Side-chain preferences of an antibody Fv against a DUF3277 family protein

The surface this antibody Fv covered was a largely nonpolar patch on a DUF3277 family protein from Pseudomonadota. It ran from one side of a helix, across loops with exposed backbone, to a group of strands rich in small and aliphatic side chains. Every structure and every effect on binding described here came from computation, and none was measured in an experiment.

Target sequence: MSAKTYAPGQVKIVMGAVALSGLAEDTFVTVAEIGEGITSVSGADGEVARSMSRDSRLRITVTLLQTSASNALLTAMHQADKASDGQGALPVAVTDLRGKSLHAADSAWIVKMPDAGYAAKSGNREWVIETGPSINVIGGNS

Starting design: VH: QVQLQESGPGLVKPSETLSLTCTVSGFSDTYYIDHWVRQAPGKGLEWLGVIIGNEITRYNTPFTSRLTISVDTSKNQFSLKLSSVTAADTAVYYCARTEDNLLAHWGQGTLVTVSS VL: EIVLTQSPDFQSVTPKEKVTITCRASQSVIIALHWYQQKPDQSPKLLIKHATELMSGIPSRFSGSGSGTDFTLTINSLEAEDAATYYCQQHLLYPLTFGQGTKLEIK

A model of the two together, with the target as the first chain:
Amino acid sequence: MSAKTYAPGQVKIVMGAVALSGLAEDTFVTVAEIGEGITSVSGADGEVARSMSRDSRLRITVTLLQTSASNALLTAMHQADKASDGQGALPVAVTDLRGKSLHAADSAWIVKMPDAGYAAKSGNREWVIETGPSINVIGGNS
Amino acid sequence: QVQLQESGPGLVKPSETLSLTCTVSGFSDTYYIDHWVRQAPGKGLEWLGVIIGNEITRYNTPFTSRLTISVDTSKNQFSLKLSSVTAADTAVYYCARTEDNLLAHWGQGTLVTVSS
Amino acid sequence: EIVLTQSPDFQSVTPKEKVTITCRASQSVIIALHWYQQKPDQSPKLLIKHATELMSGIPSRFSGSGSGTDFTLTINSLEAEDAATYYCQQHLLYPLTFGQGTKLEIK
């Protein structure tokens, strides 16, 4: 039985043309489905029906150190999107280079500016990205 | 050091499809985001498109209907197909790879002439 | 689309003189602005990354400055080998865009 390897430094997050850096120490990215893909109902006689959703939107939450240079780049993207007349959607990808996982969309946007907290010690900035139709593959590592 | 090399036909007839391949060799400590850029004779540089994560593409607006970028990971290659070419598509075509959020690595370029 | 406008388009320069090339972006690119040198029949070569950071192996006579929308490439004492075309390029938003180029020639 051989060991399998996950390397957090090999998880790459790209928003628009920018690969993000200065990621937080613990969970620095989460990828979640916004909708449920398959739902079911039970009829009066116990028969079950399933509904298949085409909703593949993702919510991607990226946590950066407050000192990260990527905060300014994401700010500029959000401001440009808000200033644009419907032309602000960007590609997004979260890729595990040591594994088989891929989370990506041709169309994504920053939902809002993160809350900015200030304390005696350096903190984090949480960026929320939502997508249009996506590819969402969870795989293993070798 | 990462090295990129373009290959493909140097002459393409009008209305046909221009097809080029970029072969990548060497080691890099960056993830793979690959681009095509071209330069018409005596003109400036024009970005054509990108492929991200082997799946996501973004094309420059004039090319969205004609351009396809794809990857063959087993051969460390990525490719350009530009359909319905005209004399205006005559250019030196470069492949390039992103490192540190910029086009750090470029191929040496290949001239493609569109002529009958 | 972010338009990059360089100035001048062309300049004939005496060796040892200081050369200044400007690049103006149509909207802020913060520091996601890079400078390339291209000699005839060669691929572009990266000189300055992130507006101000000199690439390894590039002579110290090259420097970059600016942020936001206004950027400058400076060659403090021009050498004959610096005759080339220079491009600024933004890497913040797709489509990636280049300035129109500045051609330097030796007098």

HC and LC mark the binder's heavy and light chains, each numbered sequentially rather than by an antibody scheme. In the starting model, LC Ile30 and Leu92 lay against the target's helix, while HC Tyr31, Ile33, Glu55 and Ile56 covered the strands. Between them, HC Arg58, HC Asn101 and LC His91 made hydrogen bonds to the backbone of the target's loops.

The first step combined HC R58V with LC H91S, and the modelled interaction became far weaker. HC Arg58, in CDR-H2, had rested on target Pro91 and bonded to the backbone of Asp106, while LC His91, in CDR-L3, had touched target Ala17 and bonded to its backbone. Valine and serine were probably too short to replace them, but the variant could not be placed reliably, and neither edit could be blamed alone.

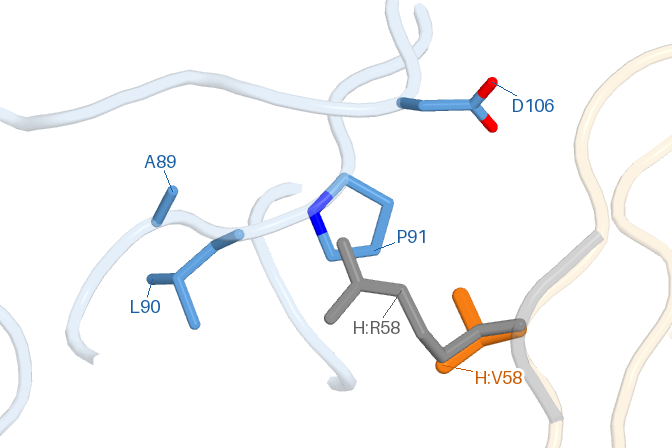
HC R58V is laid onto the earlier design's pose, with the old side chain in gray, the new one in orange, and target Ala89, Leu90, Pro91 and Asp106 in blue. Each close-up shows one of several predicted models, with close polar atoms joined by dashes; only those that persist from model to model count as bonds in the text.

HC E55V, again made from the starting design, was expected to help. This CDR-H2 position sat against target Leu102 and Ile135 both before and after the edit. The likely benefit was a better chemical match, since valine could cover those hydrocarbon side chains without the cost of pulling a carboxylate partly out of water. HC Arg58 also picked up a hydrogen bond to the backbone of target Ala89. This variant became the best design so far.

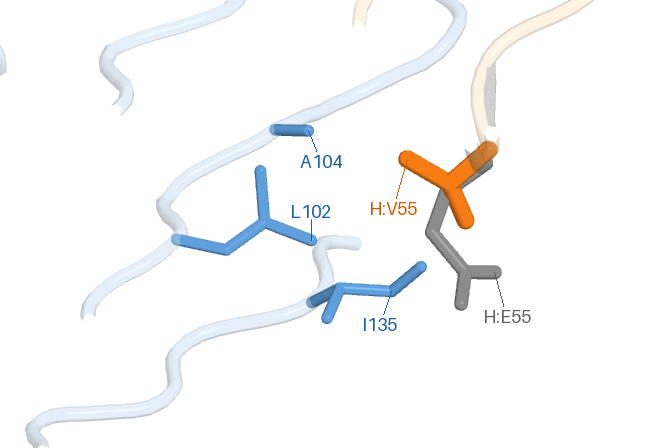
HC E55V is shown with target Leu102, Ala104 and Ile135.

With HC T30V and LC Y94R added, the Fv was far less likely to bind, by the model. HC Thr30, in CDR-H1, had only grazed target Leu97, whereas LC Tyr94, in CDR-L3, had lain across target Gly16, Ala17 and Pro91. No dependable bound structure emerged. Replacing a flat ring with a flexible, charged chain on those loops seemed the likelier cause, although the edits were not tested apart. Both were dropped.

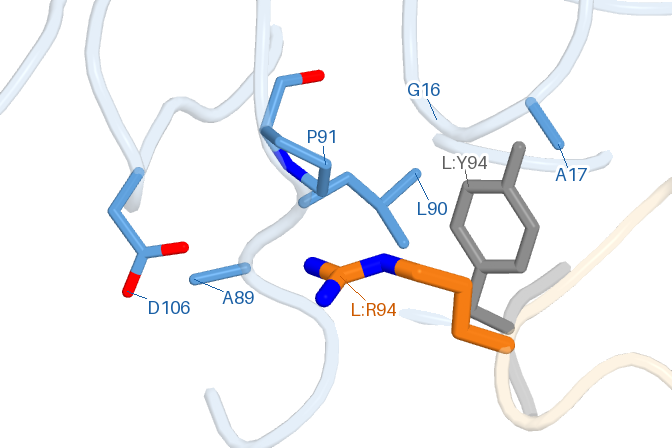
LC Y94R is shown among target residues including Gly16, Ala17 and Pro91.

The next step, LC L92R, was expected to hurt badly. In the best design so far, this CDR-L3 leucine leaned on Leu73 of the target's helix. With arginine there, the model no longer settled on a binding arrangement. Because the edit came alone, the loss could be assigned to it, and a plausible reading was that the nonpolar helix face offered nothing to compensate for burying a long, charged side chain.

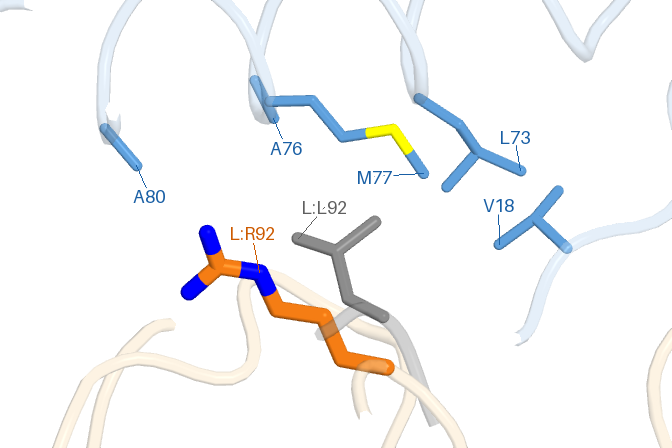
LC L92R is shown beside target Val18, Leu73, Ala76, Met77 and Ala80.

LC I30H together with LC L92A left the modelled interaction much weaker. LC Ile30, in CDR-L1, had covered target Ala72, Leu73 and Ala76, and LC Leu92 had shared the contact with target Leu73. The new contacts were too uncertain to read. Histidine is more polar than isoleucine and alanine much smaller than leucine, so the pair may have stripped the helix of its hydrophobic cover. Neither edit was kept.

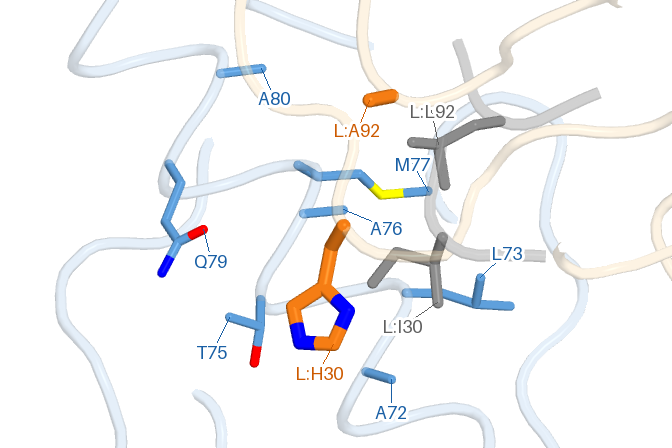
LC I30H and L92A are shown with target residues including Ala72, Leu73, Ala76 and Met77.

By the model, HC N101Y made binding far less likely. The CDR-H3 asparagine had sat against target Val18 and formed a hydrogen bond to the backbone of Ala19. The tyrosine variant had no trustworthy position on the target. Its ring probably needed more room than the site allowed, and its hydroxyl would have been poorly placed to take over from the compact amide.

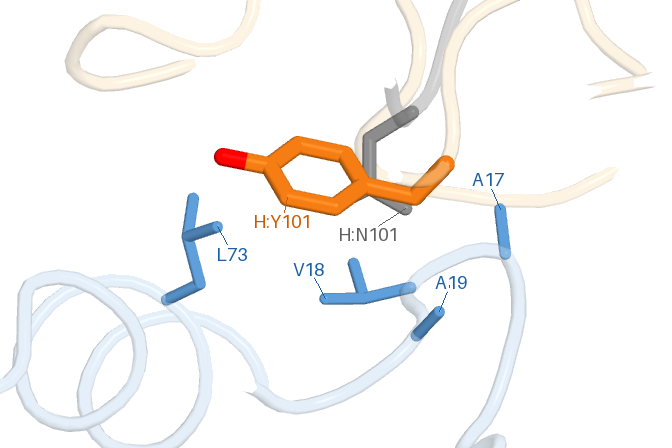
HC N101Y is shown with target Ala17, Val18, Ala19 and Leu73.

HC T57R left the modelled interaction about the same. Threonine and arginine alike only brushed target Asp106 from this CDR-H2 position, so a positive charge near that acid brought no evident benefit. Next door, HC Ile56 gained contact with target Pro91 and lost it with Ala105 and Asp106. The edit was not carried forward.

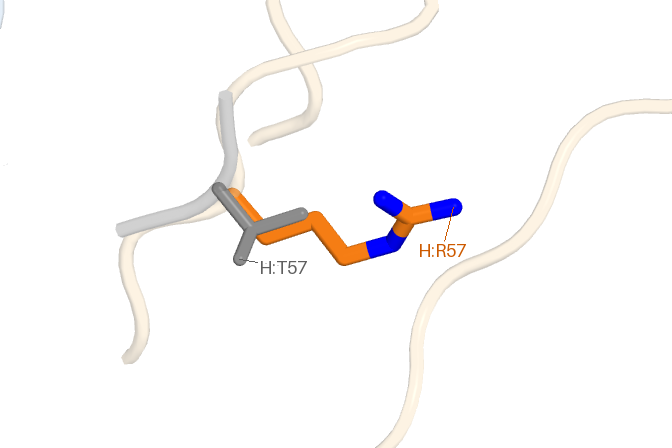
HC T57R is shown with no target residue close enough to be drawn.

HC D29L was expected neither to help nor to hurt. The CDR-H1 aspartate had been at the fringe of target Gln10 and Leu97, and leucine found no consistent partner. The bond from HC Arg58 to the backbone of target Ala89 disappeared without a clear cost. A hydrophobic side chain apparently added little where it had nothing to cover, and aspartate stayed.

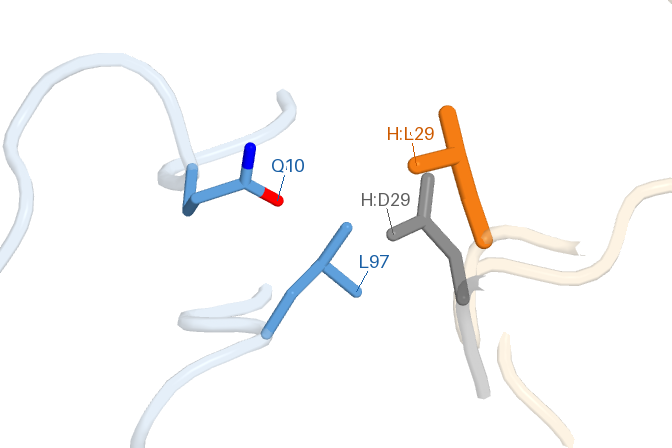
HC D29L is shown near target Gln10 and Leu97.

With HC R58F, the modelled interaction got weaker. Phenylalanine preserved the contact with target Pro91 but could not make arginine's hydrogen bonds to the backbone of target Ala89 and Asp106. This suggested that packing was only part of the job at this position, and that donors able to reach the target's main chain mattered too. Arginine was retained.

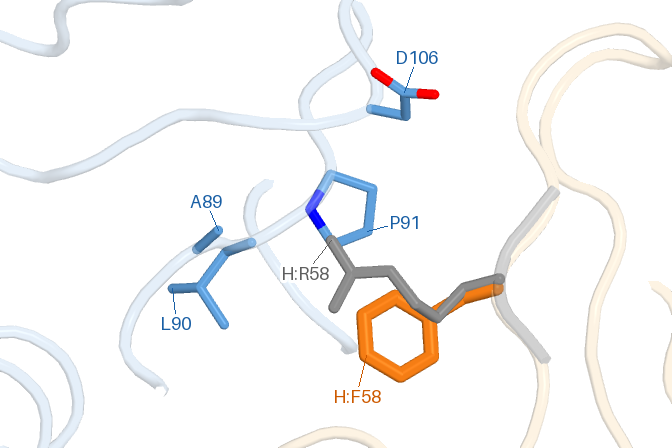
HC R58F is shown with target Ala89, Leu90, Pro91 and Asp106.

Pairing HC I56Y with HC N101F was expected to hurt a great deal. HC Ile56 had lain along target Ala104, Ala105 and Asp106, and HC Asn101 had engaged target Val18 and the Ala19 backbone. The model could not locate this variant with any certainty. The result matched the earlier trouble with an aromatic ring at HC position 101, so it said little about HC I56Y itself.

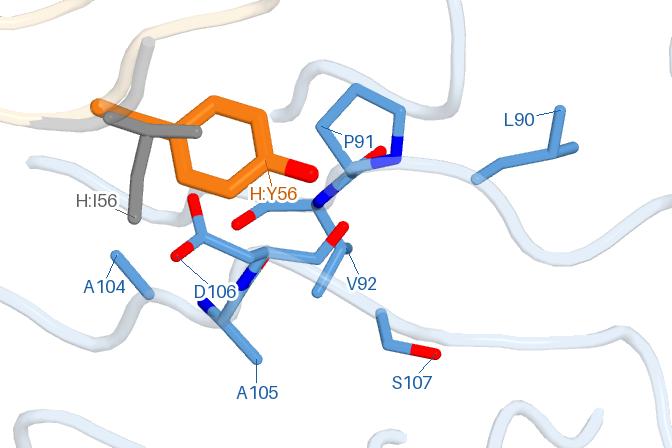
HC I56Y is laid onto the earlier design's pose, near target residues including Pro91, Ala104, Ala105 and Asp106.

The following step introduced HC R58K and HC N101Q, and the modelled interaction again became far weaker, with no reliable complex to inspect. The original residues had bonded to the target's backbone, arginine at Ala89 and Asp106 and asparagine at Ala19. Lysine kept the charge but lacked the broad guanidinium group, and glutamine kept the amide but held it one carbon farther out. Exact geometry therefore seemed to matter at one or both positions.

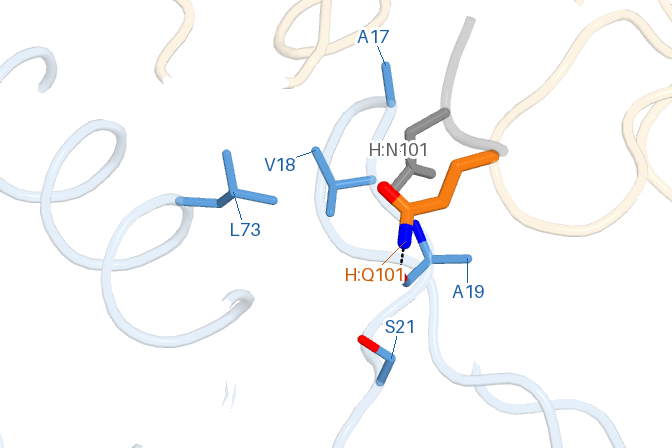
HC N101Q is shown among target residues including Ala17, Val18 and Ala19.

HC G53F made the Fv more likely to bind, by the model. Glycine at this CDR-H2 position had made no lasting contact, whereas phenylalanine reached Val14, Ala93 and Thr95 on the target's strands. Those short side chains probably formed a shallow floor that suited a ring. HC Tyr31 gave up its own contact with target Val14, but the exchange was favorable overall. The best design so far now carried HC E55V and G53F.

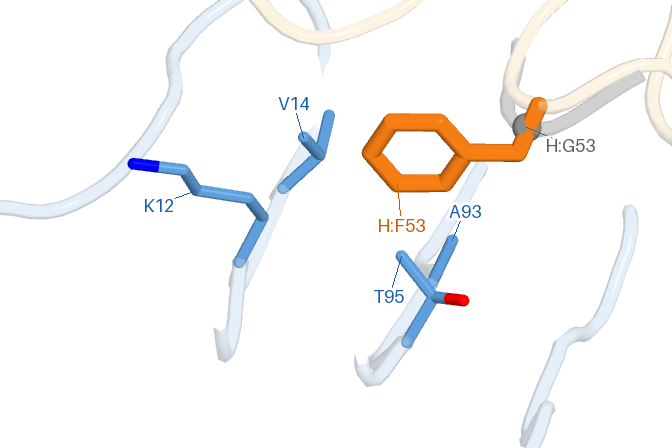
HC G53F is shown with target Lys12, Val14, Ala93 and Thr95.

On that background, LC I30M made no real difference to the modelled interaction. Methionine still met target Ala72 and Ala76 but lost isoleucine's contact with Leu73. Elsewhere, HC Ile56 reached target Pro91, and HC Arg58 lost a salt bridge it had made with target Asp106 in the best design so far. The helix seemed to tolerate another nonpolar shape here, but the edit was not kept.

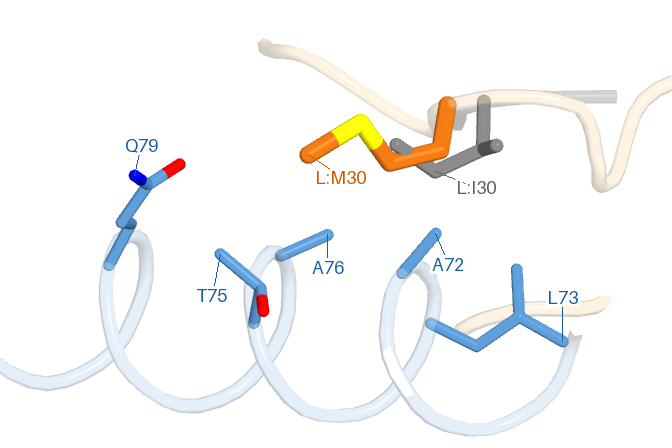
LC I30M is shown beside target residues including Ala72, Leu73 and Ala76.

After LC L93Y, binding was about as likely as before, by the model. In CDR-L3, tyrosine kept leucine's contact with target Leu90 and added Met77, but LC Leu92 lost that same methionine, so the contact may simply have changed hands. HC Asp29 also came to rest on target Leu97, and HC Thr30 formed hydrogen bonds to its backbone. These additions brought no net gain, and leucine stayed.

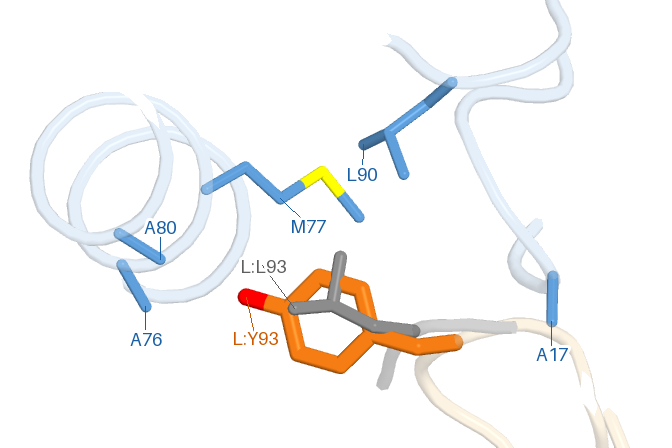
LC L93Y is shown with target residues including Met77, Ala80 and Leu90.

HC Y32P and LC I30V were made together, and the modelled interaction got stronger. Neither tyrosine nor proline at HC position 32, in CDR-H1, engaged the target consistently. LC Val30 held on to target Ala72 and Leu73 but no longer reached Ala76. Meanwhile, HC Asn101 gained packing against target Ala19, and HC Arg58 lost its salt bridge to target Asp106. These contacts did not clearly explain the gain. Proline might have steadied its loop, but neither edit could be credited separately, and both were kept.

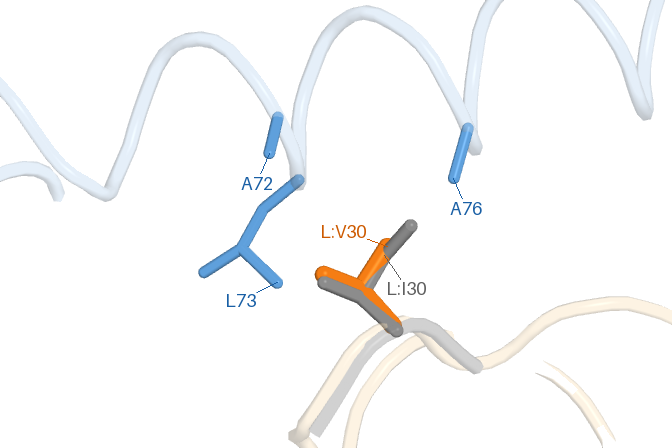
LC I30V is shown with target Ala72, Leu73 and Ala76.

The best design overall carried HC Y32P, G53F and E55V with LC I30V. By the model it was far more likely to bind than the starting design, and its interface was predicted with confidence.

Final design: VH: QVQLQESGPGLVKPSETLSLTCTVSGFSDTYPIDHWVRQAPGKGLEWLGVIIFNVITRYNTPFTSRLTISVDTSKNQFSLKLSSVTAADTAVYYCARTEDNLLAHWGQGTLVTVSS VL: EIVLTQSPDFQSVTPKEKVTITCRASQSVVIALHWYQQKPDQSPKLLIKHATELMSGIPSRFSGSGSGTDFTLTINSLEAEDAATYYCQQHLLYPLTFGQGTKLEIK

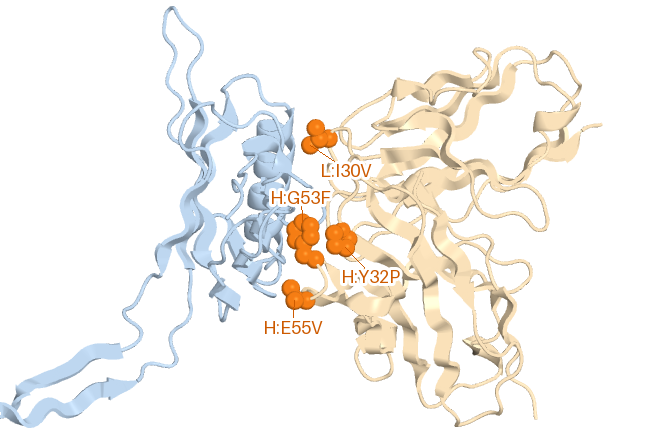
The whole final complex is shown with the target in pale blue, the binder in pale orange, and side chains that differ from the start as orange spheres.

For this target, the predictions favored nonpolar side chains over the strands and helix. On the strands, that meant phenylalanine at HC 53 over target Val14, Ala93 and Thr95, and valine in place of glutamate at HC 55 against target Leu102 and Ile135, with HC Tyr31 and Ile56 also in contact. On the helix, it meant leucine at LC 92 and a nonpolar residue at LC 30, where isoleucine, methionine and valine were all accommodated. Proline at HC 32 was supported only in combination with that valine.

On the target's loops, the predictions favored keeping HC Arg58 and Asn101 for their hydrogen bonds to backbone, along with LC His91 and Tyr94 around target Ala17, though these LC residues were only changed in paired edits. They argued against arginine at LC 92 and aromatic replacements at HC 58 or 101, and warned that even conservative swaps at those HC positions could be costly when made together.